Changing a nanobody against a PKNOX2-like homeobox protein

The target is the putative homeobox protein PKNOX2-like from Penaeus, possibly a single domain of it: MNASLSASDSRRRTHQHPREAIEVLTAWLTEHRDHPYPDDDQKASLVRRTGLSTQQVGHWFTNARRRLLPKLRADLTKE

The starting nanobody, numbered sequentially along the chain as the target is: QVQLQESGGGLVMTGGSLRLSCAVSGRTSSTYSMAWFRQAPGKEREFVSGMILILESTYSADSVKDRFTISRDKTKNTVYLQMNSLKPEDTAVYYCAAARSPLFRELKNPETIDYWGQGTQVTVSS

Backbone model:
Amino acid sequence: MNASLSASDSRRRTHQHPREAIEVLTAWLTEHRDHPYPDDDQKASLVRRTGLSTQQVGHWFTNARRRLLPKLRADLTKE
Amino acid sequence: QVQLQESGGGLVMTGGSLRLSCAVSGRTSSTYSMAWFRQAPGKEREFVSGMILILESTYSADSVKDRFTISRDKTKNTVYLQMNSLKPEDTAVYYCAAARSPLFRELKNPETIDYWGQGTQVTVSS
Repeated sequence: MNASLSASDSRRRTHQHPREAIEVLTAWLTEHRDHPYPDDDQKASLVRRTGLSTQQVGHWFTNARRRLLPKLRADLTKE
Repeated sequence: QVQLQESGGGLVMTGGSLRLSCAVSGRTSSTYSMAWFRQAPGKEREFVSGMILILESTYSADSVKDRFTISRDKTKNTVYLQMNSLKPEDTAVYYCAAARSPLFRELKNPETIDYWGQGTQVTVSS
């Protein structure tokens, strides 16, 4: 339907496709699940890698810590 | 160490269906994505379908996206590939794969896969 918006700006893909942005944030959350709070430098890096705004990244982590983090911790191998 | 064991392969007629299973065991806490690949004789191993586990996002190659569905049963620690409307060109050894990356673009690349199963043969006859 709105393919022309995405297709016509291929050179401006310094910010990633929305799916890829979420995958990058999820990878970070996964790697830092013991302390899932990016500091200012880490947040700035995520902003650059995803093309999202600082506020969007912050809101994503607030929701992800509530929605996704319990799933990550529940997936740990039982000993 | 993660162990993957495929099952469910076999001979099926064109138009038929088959469900492959991949039992996942071992230390799975670092495994964040799963995929199915296949390799026909004389061809390179190619991506079929994959899943980013925590997101439950699924992705399939264009050649199969209307016919094959990847799914997961967390209670059995098993990933499935439901294959419908099978064609002779689907004949291949199918491999379960697991990766430490939750990035789909890496999951499509067999060189980034951390663990492979042994494979299960699917043969689609006329």

All structures here are computed, and every statement about binding is a prediction drawn from a modeled interface, not a measurement.

The first variant changes binder Ile54 to His and Tyr59 to Phe in CDR2, and Leu103 to Lys in CDR3. The parent, meaning the best design so far, is the starting nanobody. It has no reliable placement on the target, so the old residues have no known partners. Predicted binding is reduced, and the variant is not reliably placed either. Two greasy side chains become polar or charged and a hydroxyl disappears, but these effects cannot be separated.

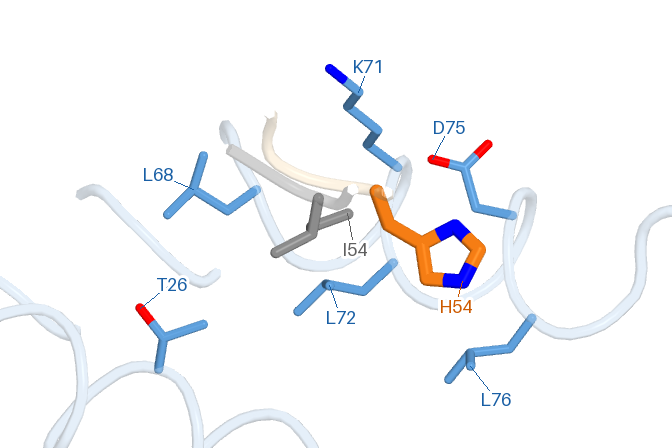
Binder Ile54 to His near target Thr26, Leu68, Lys71 and Leu72, with the old side chain gray, the new one orange and target residues blue. In every panel, a dashed line is a polar contact in that particular model; a bond that most other predictions lack is treated as absent in the text.

Binder Pro102 to Tyr puts a large aromatic side chain in CDR3, replacing a proline with no established contacts. Predicted binding is essentially unchanged. The nanobody still lacks a settled position, so removing proline's backbone constraint and adding a ring is evidently not enough to anchor it.

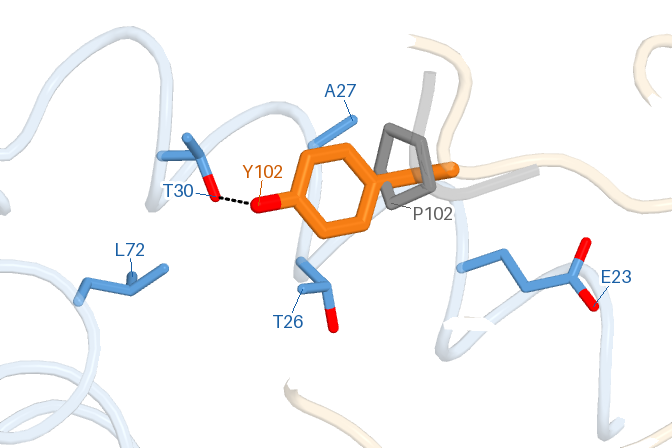
Binder Pro102 to Tyr, with target Glu23, Thr26, Ala27 and Thr30.

Another variant combines binder Ser29 to His and Tyr32 to Gln in CDR1 with Leu55 to Ile in CDR2. What the original residues touch is unknown. The combination is predicted to destabilize the complex. No dependable contacts emerge to show whether the added bulk, the lost aromatic ring or the altered branching matters.

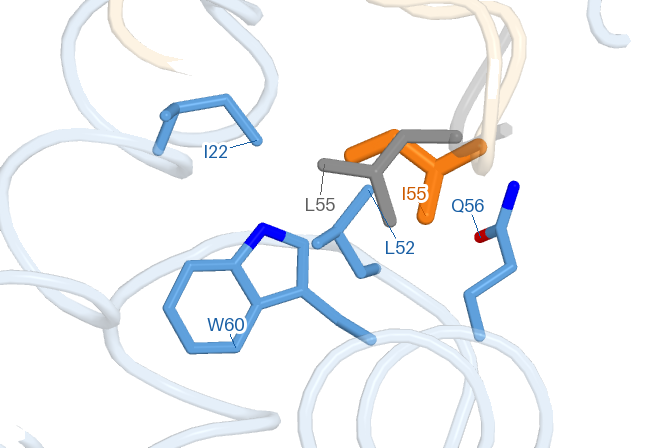
Binder Leu55 to Ile, with the parent overlaid on the variant's pose, near target Ile22, Leu52, Gln56 and Trp60.

In CDR3, binder Phe104 to Ile trades a flat ring, with no identifiable partner, for a smaller branched hydrocarbon. Predicted binding stays about level. The placement remains uncertain, so this shows only that the ring makes little difference in this parent.

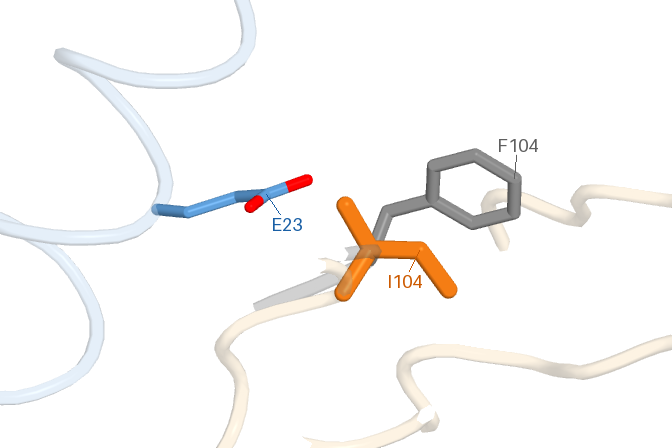
Binder Phe104 to Ile beside target Glu23.

Binder Ile54 to Phe makes the opposite exchange in CDR2, again at a residue whose contacts are unresolved. This variant is expected to be a weaker binder. It has no trustworthy pose to explain why. Both variants with a ring at 54 have lost ground, which may indicate a preference for isoleucine's shape, though His54 came with other changes.

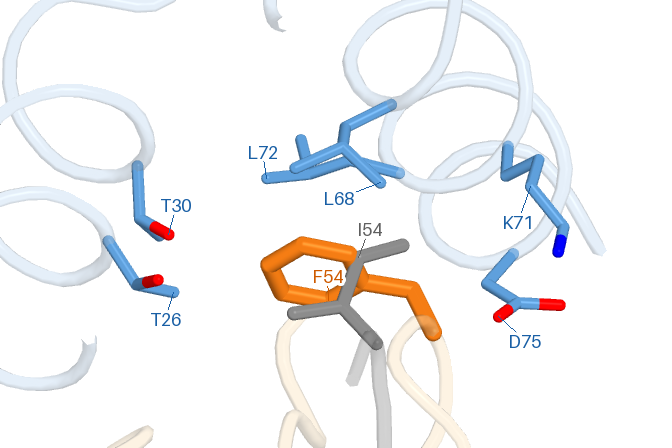
Binder Ile54 to Phe among target Thr26, Thr30, Leu68, Lys71 and Leu72.

Next door, binder Leu55 to Val shortens a CDR2 side chain that has no assigned partner. Predicted binding is reduced, and the pose stays unsettled. Valine, like the isoleucine tried earlier, branches right beside the backbone. Leucine branches farther out and may reach or fit better, but no contacts confirm this.

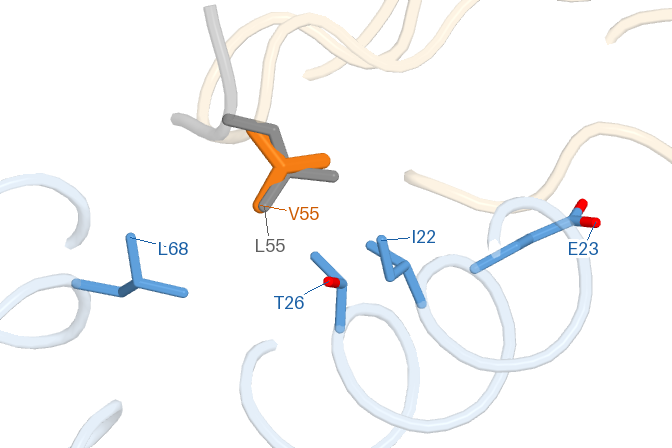
Binder Leu55 to Val near target Ile22, Glu23, Thr26 and Leu68.

Three CDR3 changes come together in binder Leu103 to Phe, Arg105 to Ser and Lys108 to Arg. None of the old residues can be matched to a target partner. Together they are predicted to destabilize the complex. The loop gains a ring and loses a positive charge, but with no firm placement the cause stays open.

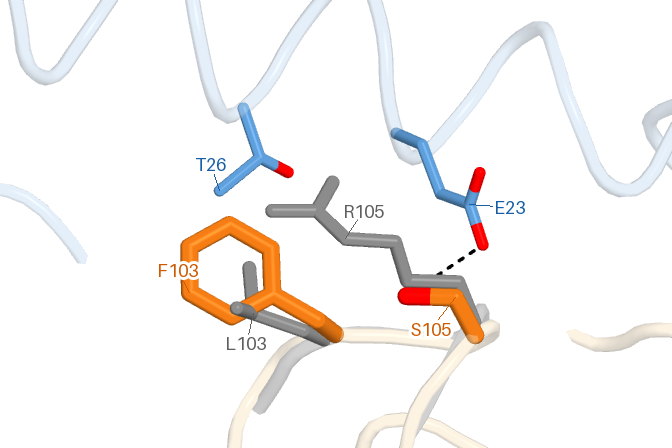
Binder Leu103 to Phe and Arg105 to Ser, with the parent overlaid on the variant's pose, near target Glu23 and Thr26.

Binder Pro102 to Arg gives CDR3 a long, positively charged side chain in place of the proline, whose contacts are still undefined. Predicted binding hardly moves. Arginine can form salt bridges and donate hydrogen bonds, yet no dependable interface forms around it.

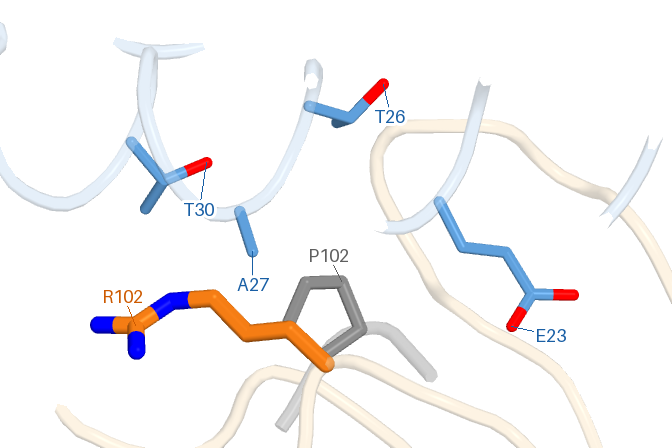
Binder Pro102 to Arg, with target Glu23, Thr26, Ala27 and Thr30.

In CDR1, binder Tyr32 to Trp enlarges an aromatic residue with no known partner and removes its hydroxyl. A weaker binder is expected. The model offers no reliable contacts to account for this. Since the variant carrying Gln32 also fell behind, tyrosine's particular pairing of ring and hydroxyl may be useful.

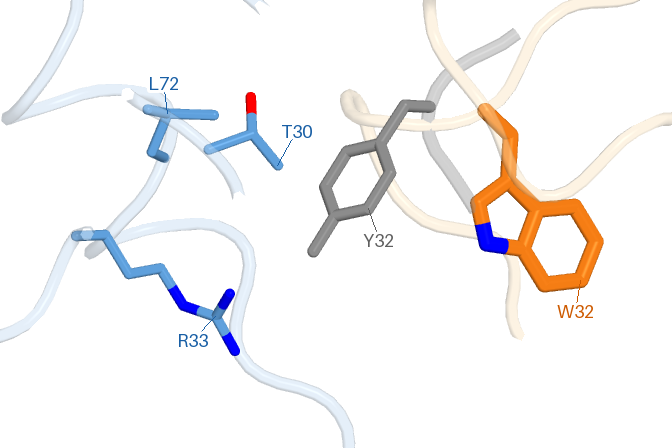
Binder Tyr32 to Trp near target Thr30, Arg33 and Leu72.

Binder Pro102 to Ala replaces the same unplaced CDR3 proline with a residue bearing just a methyl group. Predicted binding is about the same as the parent's. Ala102 does rest against target Ala27, which locates this position beside a target helix. So small a contact presumably adds too little to matter, and the starting nanobody remains the parent.

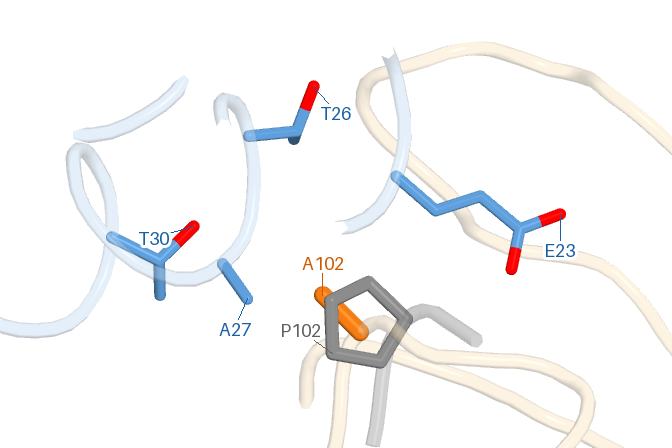
Binder Pro102 to Ala, with target Glu23, Thr26, Ala27 and Thr30.

Binder Pro102 to His tries a compact polar ring at this CDR3 position, where proline has no defined contacts. Predicted binding is greatly improved, and this variant becomes the parent. The nanobody now has a well-defined pose, with His102 lying against target Thr26, Ala27 and Thr30 and hydrogen bonding to Thr30. These small side chains offer a shallow, partly polar surface. Histidine probably suits it by covering that surface while bringing a ring nitrogen within reach of the threonine. Alanine cannot make that side-chain bond, and tyrosine and arginine carry their polar groups farther out.

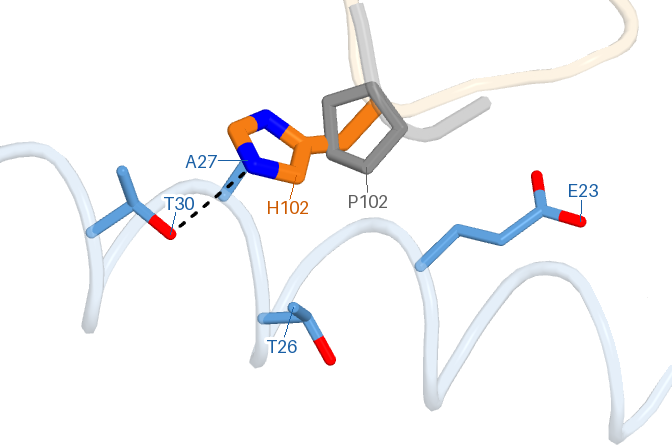
Binder Pro102 to His, with target Glu23, Thr26, Ala27 and Thr30.

The following variant changes binder Leu55 to Phe, His102 to Arg and Phe104 to Glu. In the parent, CDR2's Leu55 contacts target Ile22 and Thr26, and His102 holds the patch around Thr30. Phe104 leans on target Arg19, and its backbone hydrogen bonds to Glu23. The variant is predicted to destabilize the complex severely, and the defined pose is lost. Giving up histidine is a likely contributor, since arginine could not stand in for it earlier. Glu104 could also be repelled by target Glu23, and Phe55 might crowd its site, but no change is isolated.

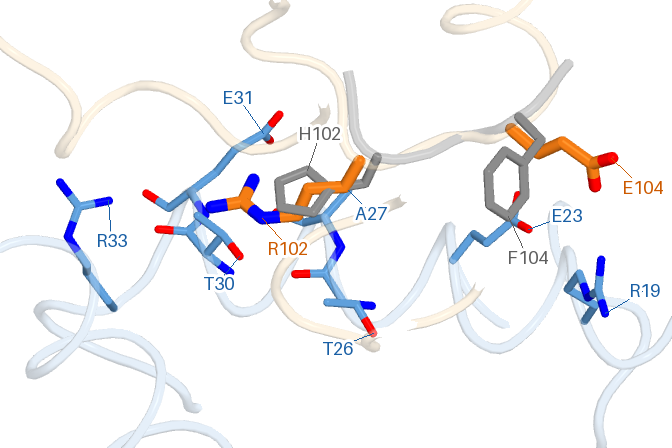
Binder His102 to Arg and Phe104 to Glu, overlaid on the parent's pose, near target Arg19, Glu23, Thr26, Ala27 and Thr30.

Binder Ser29 to Asp and Tyr32 to Asp in CDR1 are combined with Leu103 to Ile in CDR3. Ser29 only grazes target Leu76, whereas Tyr32 sits against Thr30 and Leu103 against Glu20 and Glu23. Predicted binding is sharply reduced, and the nanobody can no longer be placed reliably, even with His102 present. Losing the tyrosine ring, adding negative charge near a site with several acidic residues, or reshaping residue 103 could each contribute.

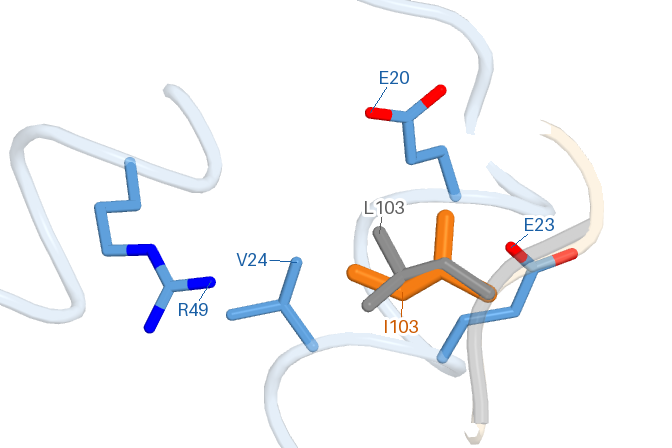
Binder Leu103 to Ile, overlaid on the parent's pose, near target Glu20, Glu23, Val24 and Arg49.

Binder Ser57 to Tyr enlarges a CDR2 residue that makes no consistent contact with the target. The variant is expected to be a much stronger binder and takes over as the parent. Tyr57 lies against target Arg19, Ile22 and Glu23, and the pose shifts. Binder Leu55 now also reaches Glu23, while Tyr59 contacts Arg19 and hydrogen bonds to Glu23. In exchange, binder Leu103 leaves Glu20 and Phe104 leaves Arg19. A broad ring can cover both isoleucine and the hydrocarbon stems of charged residues, so the gain probably reflects this new packing together with the closer engagement of CDR2 as a whole.

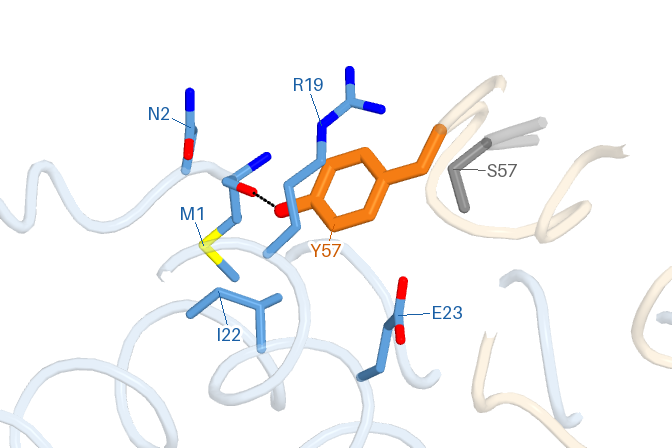
Binder Ser57 to Tyr, with target Arg19, Ile22 and Glu23.

Binder Ser30 to Gly removes a CDR1 side chain that has no lasting target contact. Predicted binding is effectively unchanged, so the parent keeps its serine. Gly30 just brushes target Leu76, suggesting a position at the rim with little to gain or lose.

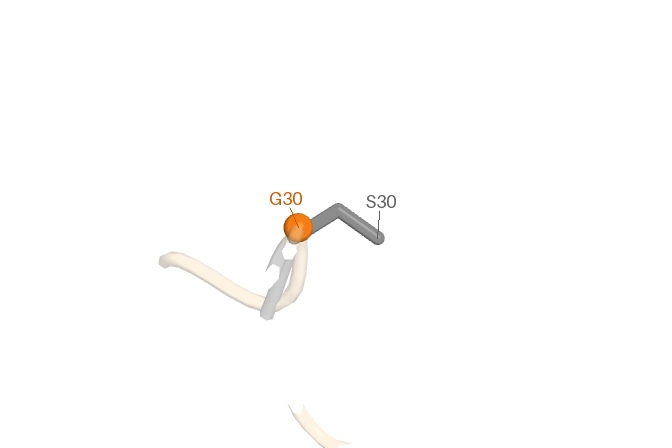
Binder Ser30 to Gly, with no target residue near enough to be drawn.

Also in CDR1, binder Arg27 to Asn replaces a charged residue that only skims target Glu79. Predicted binding holds steady, and the change is not kept. Asn27 makes similarly faint contact with Glu79. Opposite charges at the edge of an interface need not be a useful pair, probably because both remain flexible and exposed to water.

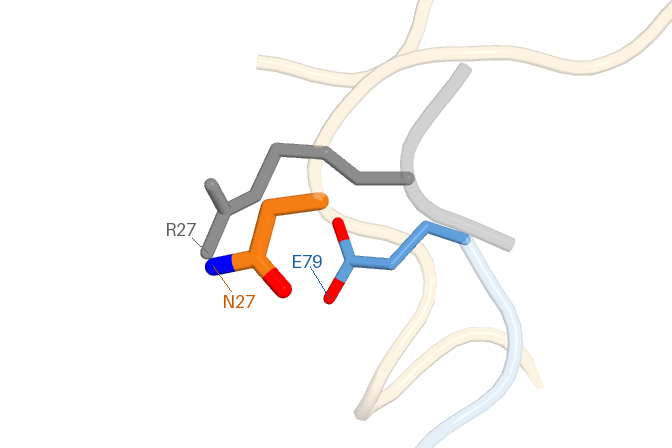
Binder Arg27 to Asn near target Glu79.

Binder Thr31 to Ile in CDR1 comes with Phe104 to Tyr and Arg105 to Ser in CDR3. Thr31 has no regular partner, Phe104 hydrogen bonds through its backbone to target Glu23, and Arg105 lies against Glu20 and forms a salt bridge with it. Predicted binding is improved, and all three changes are kept. Tyr104 preserves the backbone bond, while neither Ile31 nor Ser105 touches the target consistently. Elsewhere, binder Tyr32 gains a hydrogen bond to target Arg33, and Leu55 loses contact with Thr26. The loops may settle more favorably, but the contacts do not clearly explain the gain or assign it to one change. The salt bridge is dispensable in this combination. Ser105 also appeared in an earlier variant that lost ground, so its own effect remains unknown.

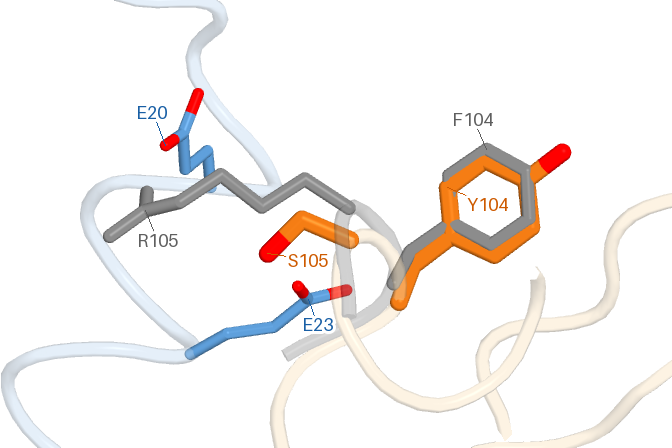
Binder Phe104 to Tyr and Arg105 to Ser, with target Glu20 and Glu23.

This variant is the best overall, carrying Thr31 to Ile, Ser57 to Tyr, Pro102 to His, Phe104 to Tyr and Arg105 to Ser. Its interface is confidently modeled, and its predicted binding is far better than that of the starting nanobody.

Its sequence is: QVQLQESGGGLVMTGGSLRLSCAVSGRTSSIYSMAWFRQAPGKEREFVSGMILILEYTYSADSVKDRFTISRDKTKNTVYLQMNSLKPEDTAVYYCAAARSHLYSELKNPETIDYWGQGTQVTVSS

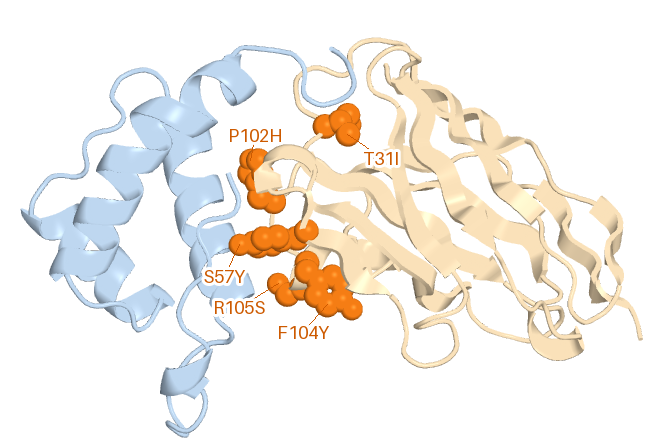
The final complex, with the target pale blue, the binder pale orange and side chains that differ from the start as orange spheres.

The predictions favor a binder that covers the target's helical face from Arg19 to Thr30 with rings and hydrocarbon side chains, supported by well-placed hydrogen bonds. The clearest preferences are for histidine at binder 102, against target Thr26, Ala27 and Thr30, and tyrosine at binder 57, across target Arg19, Ile22 and Glu23. Around these, binder Leu55 meets target Ile22 and Glu23, Leu103 meets Glu23 and Val24, and Ile54 rests on the helical Leu68, Lys71 and Leu72. Target Glu23 takes hydrogen bonds from binder Tyr59 and the backbone of residue 104, and target Arg19 bonds to the backbone of binder Thr58. Binder Tyr32 spans target Thr30 and the loop residue Arg33, while framework Asn77 touches target Lys78.

The predictions argue against Trp at binder 32, Phe at 54 and Val at 55, each unfavorable alone in the starting nanobody, and against giving up His102. Added acidic residues and replacements for Leu103 also warrant caution, although they were tested only in combinations. The changes at rim positions 27 and 30 offer little, and the modeled interface depends more on side chains that fit the helical face than on pairing every available charge.